Student: The target is a forkhead-associated protein from an unclassified Mycobacterium: MAETVELAMHTLLTAISELPEPTHPDFSPKATKTLADLRRLERLASSAARNAKGSPSVILALSGVRRSYNDLMMRAARSPAATLGQRLYGARHRAELNLEEAANGAGLPVSVLEDAEAERSIAPEAARAIENLIAQLTIS

The starting antibody, numbered sequentially along each chain, is: VH: QVQLQQSDAELVKPGASVKISCKASGYTGIFLFIHWVKQKPEQGLEWIGYILLFIDRAKYNEKFKGKATLTADKSSSTAYMQLNSLTSEDSAVYFCKMQLDPYWGQGTTLTVSS VL: DIVMTQSQKFMSTSLGNRVSVTCKASQNVFKDLAWFQQKPGQSPKTLIYSATTRDSGVPDRFTGSGSGTDFTLTINNVQSEDLAEYFCQQYESSVRTFGGGTKLEIK

The two are predicted to dock like this:
Amino acid sequence: MAETVELAMHTLLTAISELPEPTHPDFSPKATKTLADLRRLERLASSAARNAKGSPSVILALSGVRRSYNDLMMRAARSPAATLGQRLYGARHRAELNLEEAANGAGLPVSVLEDAEAERSIAPEAARAIENLIAQLTIS
Amino acid sequence: QVQLQQSDAELVKPGASVKISCKASGYTGIFLFIHWVKQKPEQGLEWIGYILLFIDRAKYNEKFKGKATLTADKSSSTAYMQLNSLTSEDSAVYFCKMQLDPYWGQGTTLTVSS
Amino acid sequence: DIVMTQSQKFMSTSLGNRVSVTCKASQNVFKDLAWFQQKPGQSPKTLIYSATTRDSGVPDRFTGSGSGTDFTLTINNVQSEDLAEYFCQQYESSVRTFGGGTKLEIK
């Protein structure tokens, strides 16, 4: 299991290394696809960590997936074509706010913010509240 | 709308401490970032840090850790900056500013002199 | 720390002219850059944020341009009230840093 996660991770790291600058028109579609793959890999690695009773090699692999996910989300948030979820993730992490704090500030359930960050569909009213939250968190 | 009112100028001796206040009025959100900036004559501006006032969470420029302590009184919407172990190098004008609003406080002049 | 460099410490111009104040970052700050105006004896005032966006109430003769490492504040049709010092500031990093300032004098 750890070897399977590590092999998949090597493929995704290669995809990440081949991404153009965030301003390039190909960046956002490719980064968004790679982020989706990283979310899938994180779920698999998380499940494997529970089943392996915290095997060190699986825990290390999971940590690597999570670090790469965070780094690419922060990079994607810089793109002019960043999705709402990517912008939310970037804004709250730069403000050092967790999902619960951000959700409180938006007047929304945590699950709605989770949906936005995972590129799942959310109501237009929720999207507007998240836009307002991002504006509050913009640092200058 | 939102206004920042700082405490009056201070004249203090080396080795003392001082506490400068910055009162925010007219703000209605929960994410109120109050930044502190130091300005010395003939030198530029230095960012000290910010406090997220209603959450009472501070972030510091590493250069000012141990020198500056940022605190808040949520009930009065007031941020405070305490400066410790004062030397002549701390003589400056200190500004507070909001993150989202262009307005800066009026500045508080600190003079450290024997 | 990201070093912000304003290579021109002083600039002198005449009323009605166009001037450009430059600012260079030591590494990519994307568009996380602000411009401030400080008139003698006053607090700084925000002119531009996000590199190009004028703050409310700022005359449109002030324009910001650039991204990444090279930024410019352009003042068209300079007025007597533009006598001030101008600073850039990056906020890409958690540690904010300012340029050294550019003093604009009017002949």
């Amino acid at each position: 299991m750890a070897e399977t996660v590590e092999l998949a991770m090597h493929t995704l790291l290669t995809a990440i290394s081949e991404l153009p600058e965030p301003t390039h028109p190909d960046f956002s579609p490719k980064a968004t696809k790679t982020l989706a793959d990283l979310r899938r890999l994180e779920r698999l690695a998380s499940s494997a960590a529970r089943n392996a009773k915290g095997s060190p090699s699986v825990i290390l692999a999971l940590s690597g997936v999570r670090r790469s996910y965070n780094d690419l989300m922060m990079r994607a948030a810089r793109s002019p074509a960043a999705t709402l979820g990517q912008r939310l993730y970037g804004a709250r992490h730069r403000a050092e706010l967790n999902l619960e704090e951000a959700a409180n500030g938006a007047g929304l359930p945590v699950s709605v913010l989770e949906d936005a960050e995972a590129e799942r569909s959310i109501a237009p009213e929720a999207a507007r509240a998240i836009e307002n939250l991002i504006a509050q968190l913009t640092i200058s | 709308q939102v206004q920042l009112q700082q405490s009056d100028a201070e004249l203090v001796k080396p080795g003392a401490s001082v506490k400068i206040s910055c009162k925010a009025s007219g703000y209605t959100g929960i994410f109120l970032f109050i930044h502190w900036v130091k300005q010395k004559p003939e030198q530029g501006l230095e960012w000290i840090g910010y406090i997220l006032l209603f959450i009472d969470r501070a972030k510091y420029n590493e250069k000012f850790k141990g020198k500056a302590t940022l605190t808040a009184d949520k009930s009065s919407s007031t941020a405070y900056m305490q400066l410790n172990s004062l030397t002549s190098e701390d003589s400056a004008v200190y500004f507070c500013k909001m993150q989202l609003d262009p307005y800066w406080g009026q500045g508080t002049t600190l003079t450290v002199s024997s | 720390d990201i070093v912000m460099t304003q290579s021109q410490k002083f600039m002198s111009t005449s009323l009605g002219n166009r001037v450009s104040v430059t600012c260079k970052a030591s590494q990519n700050v994307f568009k996380d850059l602000a411009w401030f105006q400080q008139k003698p004896g006053q607090s700084p005032k925000t002119l531009i944020y996000s590199a190009t966006t004028r703050d409310s109430g700022v005359p449109d003769r002030f324009t910001g341009s650039g991204s990444g490492t090279d930024f410019t504040l352009t003042i068209n049709n300079v007025q007597s009230e533009d006598l001030a010092e101008y600073f850039c500031q990056q906020y890409e990093s958690s540690v904010r840093t300012f340029g050294g300032g550019t003093k604009l004098e009017i002949k």

Tutor: All structures and binding effects here are predictions rather than measurements, and may be mistaken.

Student: Does heavy-chain F33→W/L100→P with light-chain F30→Y weaken or strengthen predicted binding?

Tutor: It strengthens it, so this becomes the parent sequence. The larger W33 ring keeps target L137 and adds A95, plausibly covering more hydrophobic surface. P100 only grazes the target, and Y30 still rests on target R78. Heavy-chain Y50 gains a hydrogen bond to target E96, and light-chain E92 a salt bridge to target R94. No single swap can take the credit.

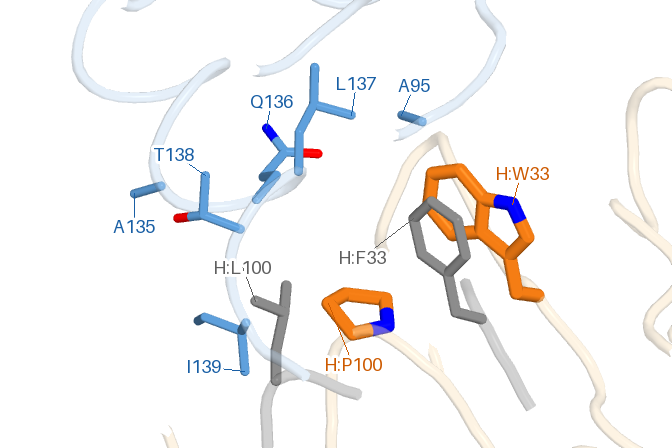
Heavy-chain F33→W/L100→P near target A95, Q136, L137 and I139, with old side chains gray, new ones orange and target residues blue. Only one of the repeated predictions is pictured each time, with dashes for its possible hydrogen bonds; the discussion ignores those that don't recur across predictions.

Student: Assume heavy-chain L52→N and light-chain Y91→D are introduced. Is binding predicted to drop?

Tutor: Yes, sharply. Position 52 only brushes target L97 either way. Y91 lies against target S140 and makes a backbone hydrogen bond to target R94, whereas the small, charged D91 loses that bond and hardly reaches S140, making it the likelier cause.

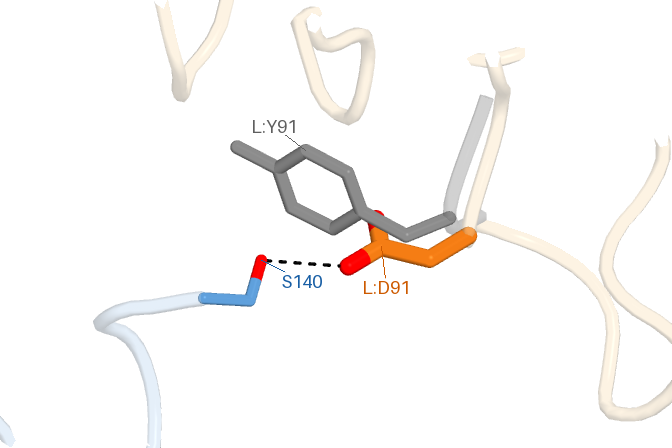
Light-chain Y91→D beside target S140.

Student: Does heavy-chain Y50→K with light-chain D32→W/Y91→W undermine what the parent sequence does well?

Tutor: Yes, badly, with no reliable binding position predicted. In the parent sequence, D32 forms salt bridges with target R78 and R94. Tryptophan cannot replace that charge, though the swaps also disturb the residues bonded to target E96 and R94.

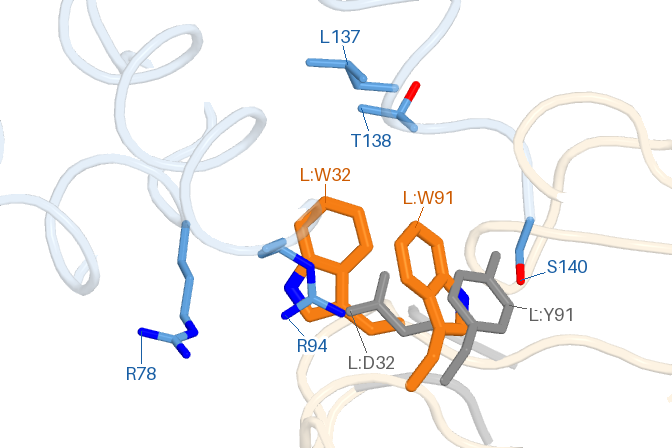
Light-chain Y91→W/D32→W near target R78, R94 and S140.

Student: Is heavy-chain R57→E/P100→A with light-chain Y30→H expected to weaken or strengthen the association?

Tutor: To weaken it greatly, leaving the complex uncertain. R57 bonds to the backbone of target E96 and pairs with target E101. Glutamate there would face like charges, probably mattering more than the faint contacts of P100 or the ring exchange at target R78.

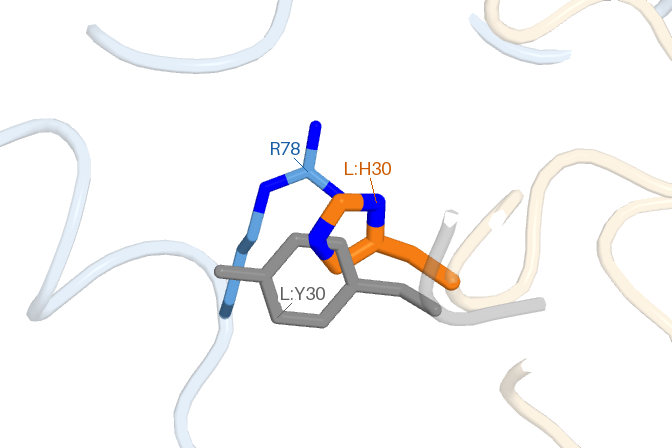
Light-chain Y30→H beside target R78.

Student: Suppose we make heavy-chain I30→T/P102→L. Should binding drop?

Tutor: No, it is predicted to rise, and both swaps carry forward. T30 keeps the contact with target G105. Where P102 only skims target S140, L102 packs against target I139, a suitable hydrophobic partner. Heavy-chain P100 also gains a backbone hydrogen bond with S140, although heavy-chain W33 leaves target L137.

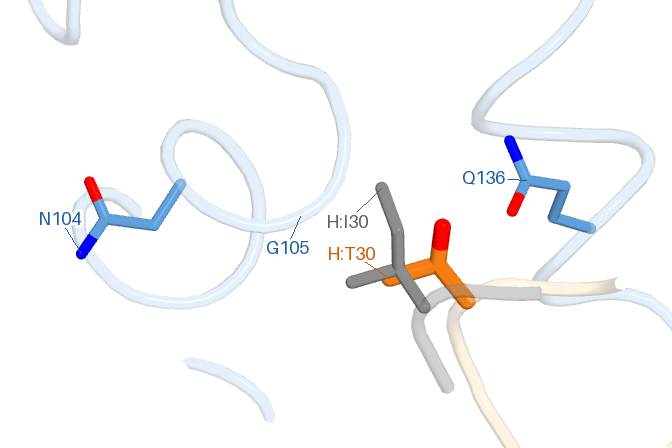
Heavy-chain I30→T near target N104, G105 and Q136.

Student: Does heavy-chain F31→V/R57→L with light-chain Y91→R undermine the parent sequence?

Tutor: Yes, predicted binding falls steeply and no dependable arrangement emerges. F31 spans target L97, G105, L133, Q136 and L137, a largely hydrophobic patch that valine may be too short to cover. Leucine also removes R57's salt bridge, and arginine replaces the ring lying on target I139.

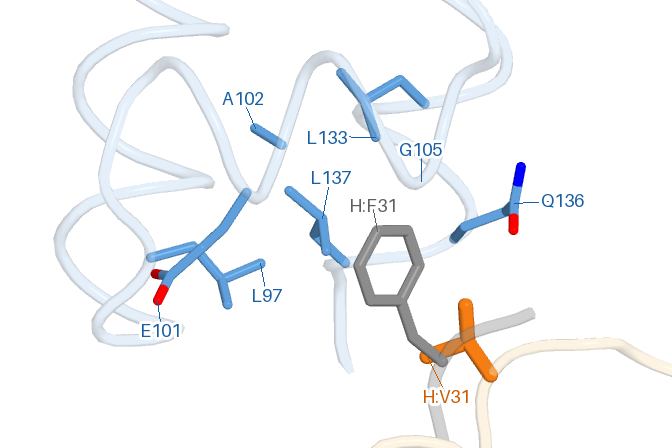
Heavy-chain F31→V, laid onto the parent sequence's pose, near target L97, G105, L133 and L137.

Student: Does light-chain Y91→V/R96→V weaken or strengthen the modelled association?

Tutor: It weakens it greatly. V91 still meets target I139, while V96 loses arginine's slight touch there. Heavy-chain F54 leaves target N104 and G105, and heavy-chain P100 loses its bond to target S140. Shrinking these side chains may unsettle neighbouring loops.

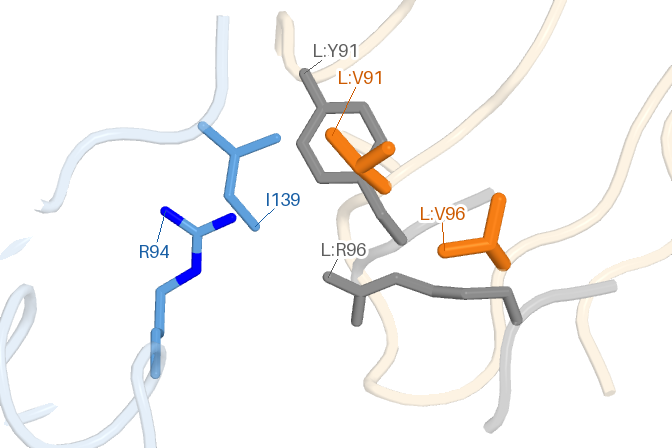
Light-chain Y91→V/R96→V near target R94 and I139.

Student: Assume heavy-chain Q99→S and light-chain S94→T. Is binding predicted to fall?

Tutor: No, it stays about level, and the parent sequence is retained. Serine meets target I139 as glutamine does, and position 94 remains at the fringe of target E96. Heavy-chain K97 gains a hydrogen bond to target S140 while heavy-chain P100 loses one, so the changes may cancel.

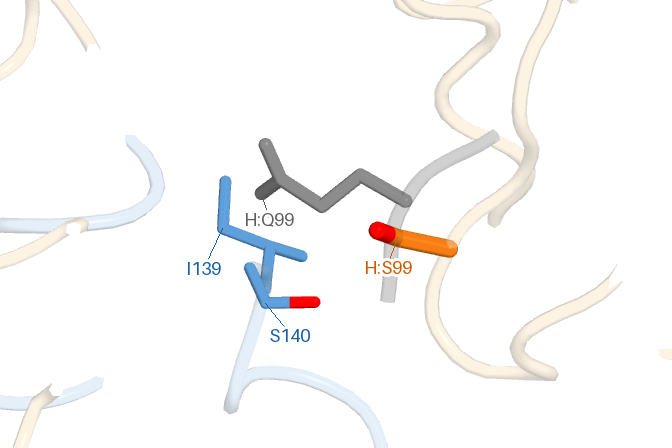
Heavy-chain Q99→S near target I139 and S140.

Student: Does heavy-chain F31→L with light-chain Y30→H undermine predicted binding?

Tutor: No, it keeps pace, without replacing the parent sequence. L31 holds target L97 and G105 but gives up L133, Q136 and L137. Heavy-chain W33 picks up L97 and L137, perhaps compensating. Histidine rests on target R78 as tyrosine does.

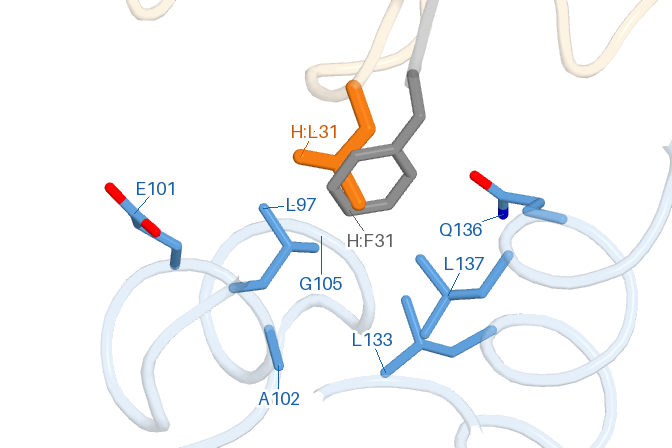
Heavy-chain F31→L near target L97, G105, L133 and L137.

Student: Does heavy-chain I55→L/Q99→S weaken or strengthen binding?

Tutor: It is predicted to strengthen it, giving a new parent sequence. L55 lies against target E101, like isoleucine. This time S99 hydrogen-bonds to the backbone of target I139 and contacts S140, while heavy-chain W33 regains target L137. Since the earlier pair containing Q99→S changes little, any benefit from serine seems to depend on context.

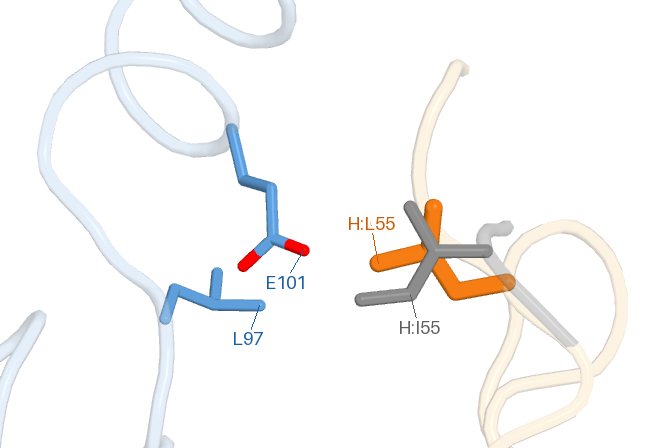
Heavy-chain I55→L near target L97 and E101.

Student: Say we introduce heavy-chain H35→Y and light-chain E92→W. Is a drop predicted?

Tutor: Yes, a large one, with no trustworthy complex. E92 forms salt bridges with target R78 and R94, which tryptophan cannot do. H35 scarcely reaches target S140, though a larger tyrosine could crowd its neighbours.

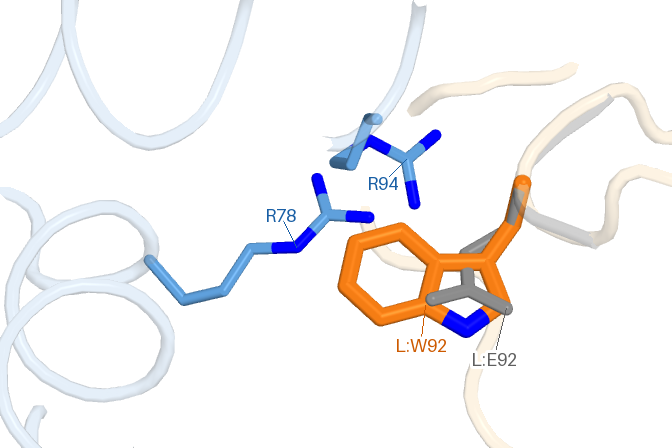
Light-chain E92→W, laid onto the parent sequence's pose, beside target R78 and R94.

Student: Does heavy-chain F31→N/K59→Y/P100→T undermine the parent sequence?

Tutor: Yes, predicted binding is far weaker and the placement unresolved. Polar asparagine seems ill suited to target L97 and L137, tyrosine cannot keep K59's salt bridge with target E96, and threonine replaces the proline against target Q136.

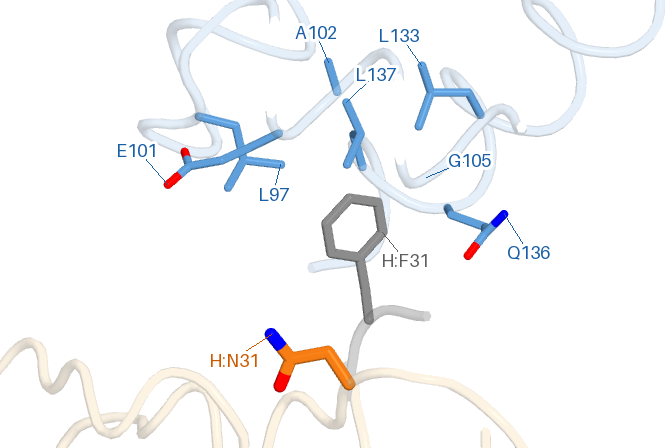
Heavy-chain F31→N, laid onto the parent sequence's pose, near target L97, G105 and L137.

Student: Would heavy-chain P100→T with light-chain Y49→W weaken or strengthen the association?

Tutor: It weakens it greatly in the prediction. P100 sits against target Q136 and framework residue Y49 against target I139, and neither replacement keeps a stable contact. Lost loop rigidity or an oversized ring could be responsible.

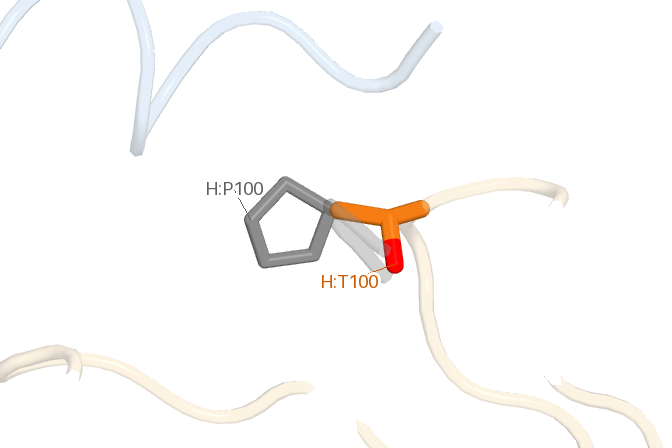
Heavy-chain P100→T, with the old binder laid onto the new pose and no target residue close enough to draw.

Student: Assume heavy-chain F31→R/W33→N. Is binding expected to drop?

Tutor: Yes, substantially. R31 and N33 hydrogen-bond to the backbone of target G105 and Q136, respectively, but the rings' contacts with target L97 and L137 disappear. The binder shifts, and light-chain E92 loses its salt bridge to target R94. The new bonds apparently cannot replace the hydrophobic packing.

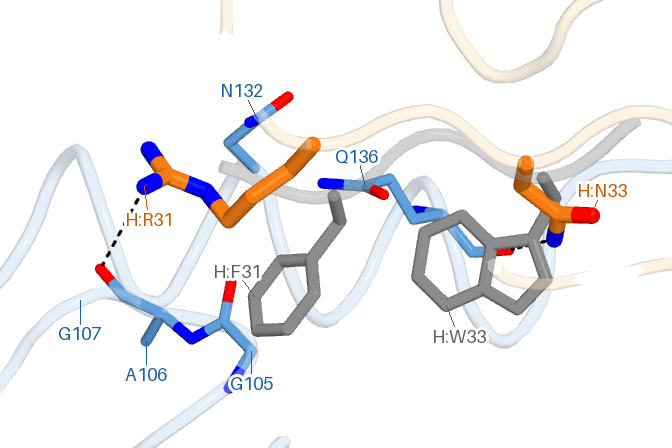
Heavy-chain F31→R/W33→N near target G105 and Q136, with the old binder laid onto the new pose.

Student: Does heavy-chain F31→T/H35→L undermine predicted binding?

Tutor: Yes, severely, and no convincing complex forms. Short, polar threonine probably cannot span target L97, G105 and L137 as F31 does. Replacing H35, at the edge of target S140, may contribute too.

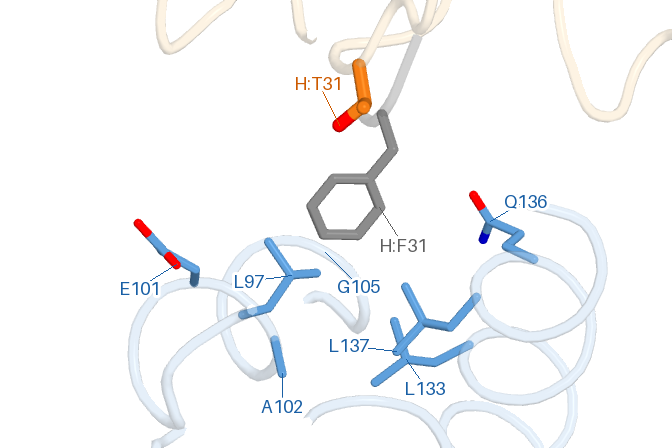
Heavy-chain F31→T, laid onto the parent sequence's pose, near target L97, G105 and L137.

Student: Does heavy-chain L55→Y with light-chain Y49→F weaken or strengthen the predicted association?

Tutor: It weakens it greatly. Y55 keeps target E101 and adds a hydrogen bond to target N104, while F49 stays on target I139. But the binder moves, and light-chain Y91 and E92 lose their backbone bonds to target R94. The contacts don't show which swap drives that movement.

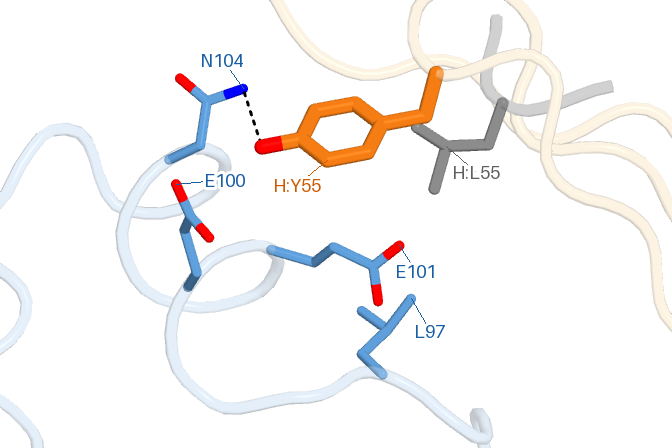
Heavy-chain L55→Y near target E101 and N104.

Student: Suppose heavy-chain F31→I/L52→F is introduced. Is binding predicted to drop?

Tutor: Yes, though more moderately. I31 keeps target G105 and reaches Q136, but loses L97 and L137. F52 packs against L97, which leucine only brushes, yet this apparently falls short of compensating. Heavy-chain T30 also leaves G105.

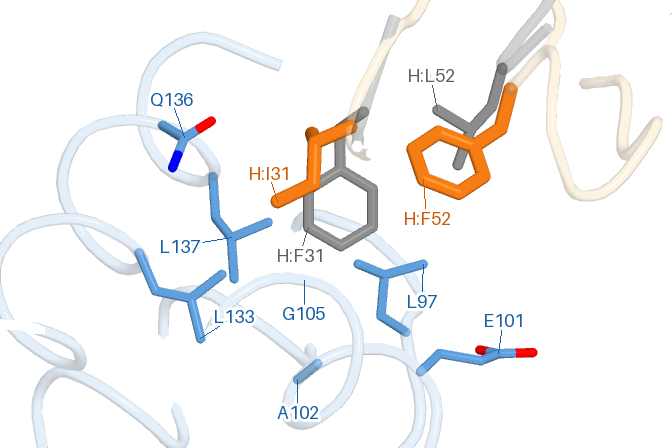
Heavy-chain F31→I/L52→F near target L97, G105, Q136 and L137.

Student: Which design comes out best?

Tutor: The one carrying heavy-chain I30→T/F33→W/I55→L/Q99→S/L100→P/P102→L and light-chain F30→Y. It has a confidently modelled interface and is predicted to bind far better than the start.

Its sequence is: VH: QVQLQQSDAELVKPGASVKISCKASGYTGTFLWIHWVKQKPEQGLEWIGYILLFLDRAKYNEKFKGKATLTADKSSSTAYMQLNSLTSEDSAVYFCKMSPDLYWGQGTTLTVSS VL: DIVMTQSQKFMSTSLGNRVSVTCKASQNVYKDLAWFQQKPGQSPKTLIYSATTRDSGVPDRFTGSGSGTDFTLTINNVQSEDLAEYFCQQYESSVRTFGGGTKLEIK

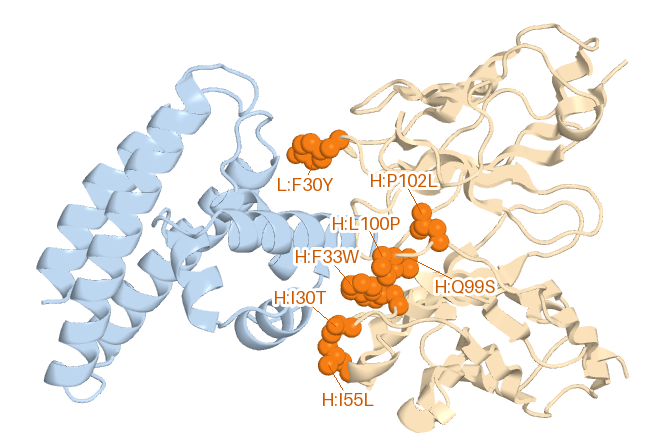
The final complex, with the target pale blue, the binder pale orange and side chains that differ from the start as orange spheres.

Student: What does this target want from a binder?

Tutor: The predictions favor hydrophobic packing flanked by matched charges, although every step combines swaps, so individual roles are inferred. Heavy-chain F31 and W33 cover the helical patch around target L97, G105 and L137. Leucine at 31 is tolerated in one combination, while variants with β-branched or polar residues there fare worse.

Acidic light-chain D32 and E92 suit target R78 and R94, supported by rings at light-chain 30 and 91. Basic heavy-chain R57 and K59 suit target E101 and E96. At the target's end, Q136 to S140, the favored set is a small hydrogen-bonding serine at heavy-chain 99, proline at heavy-chain 100 and tyrosine at light-chain 49.

The predictions argue against removing or reversing those charges, replacing light-chain Y91, or gaining a hydrogen bond at the cost of hydrophobic packing or the binder's overall position.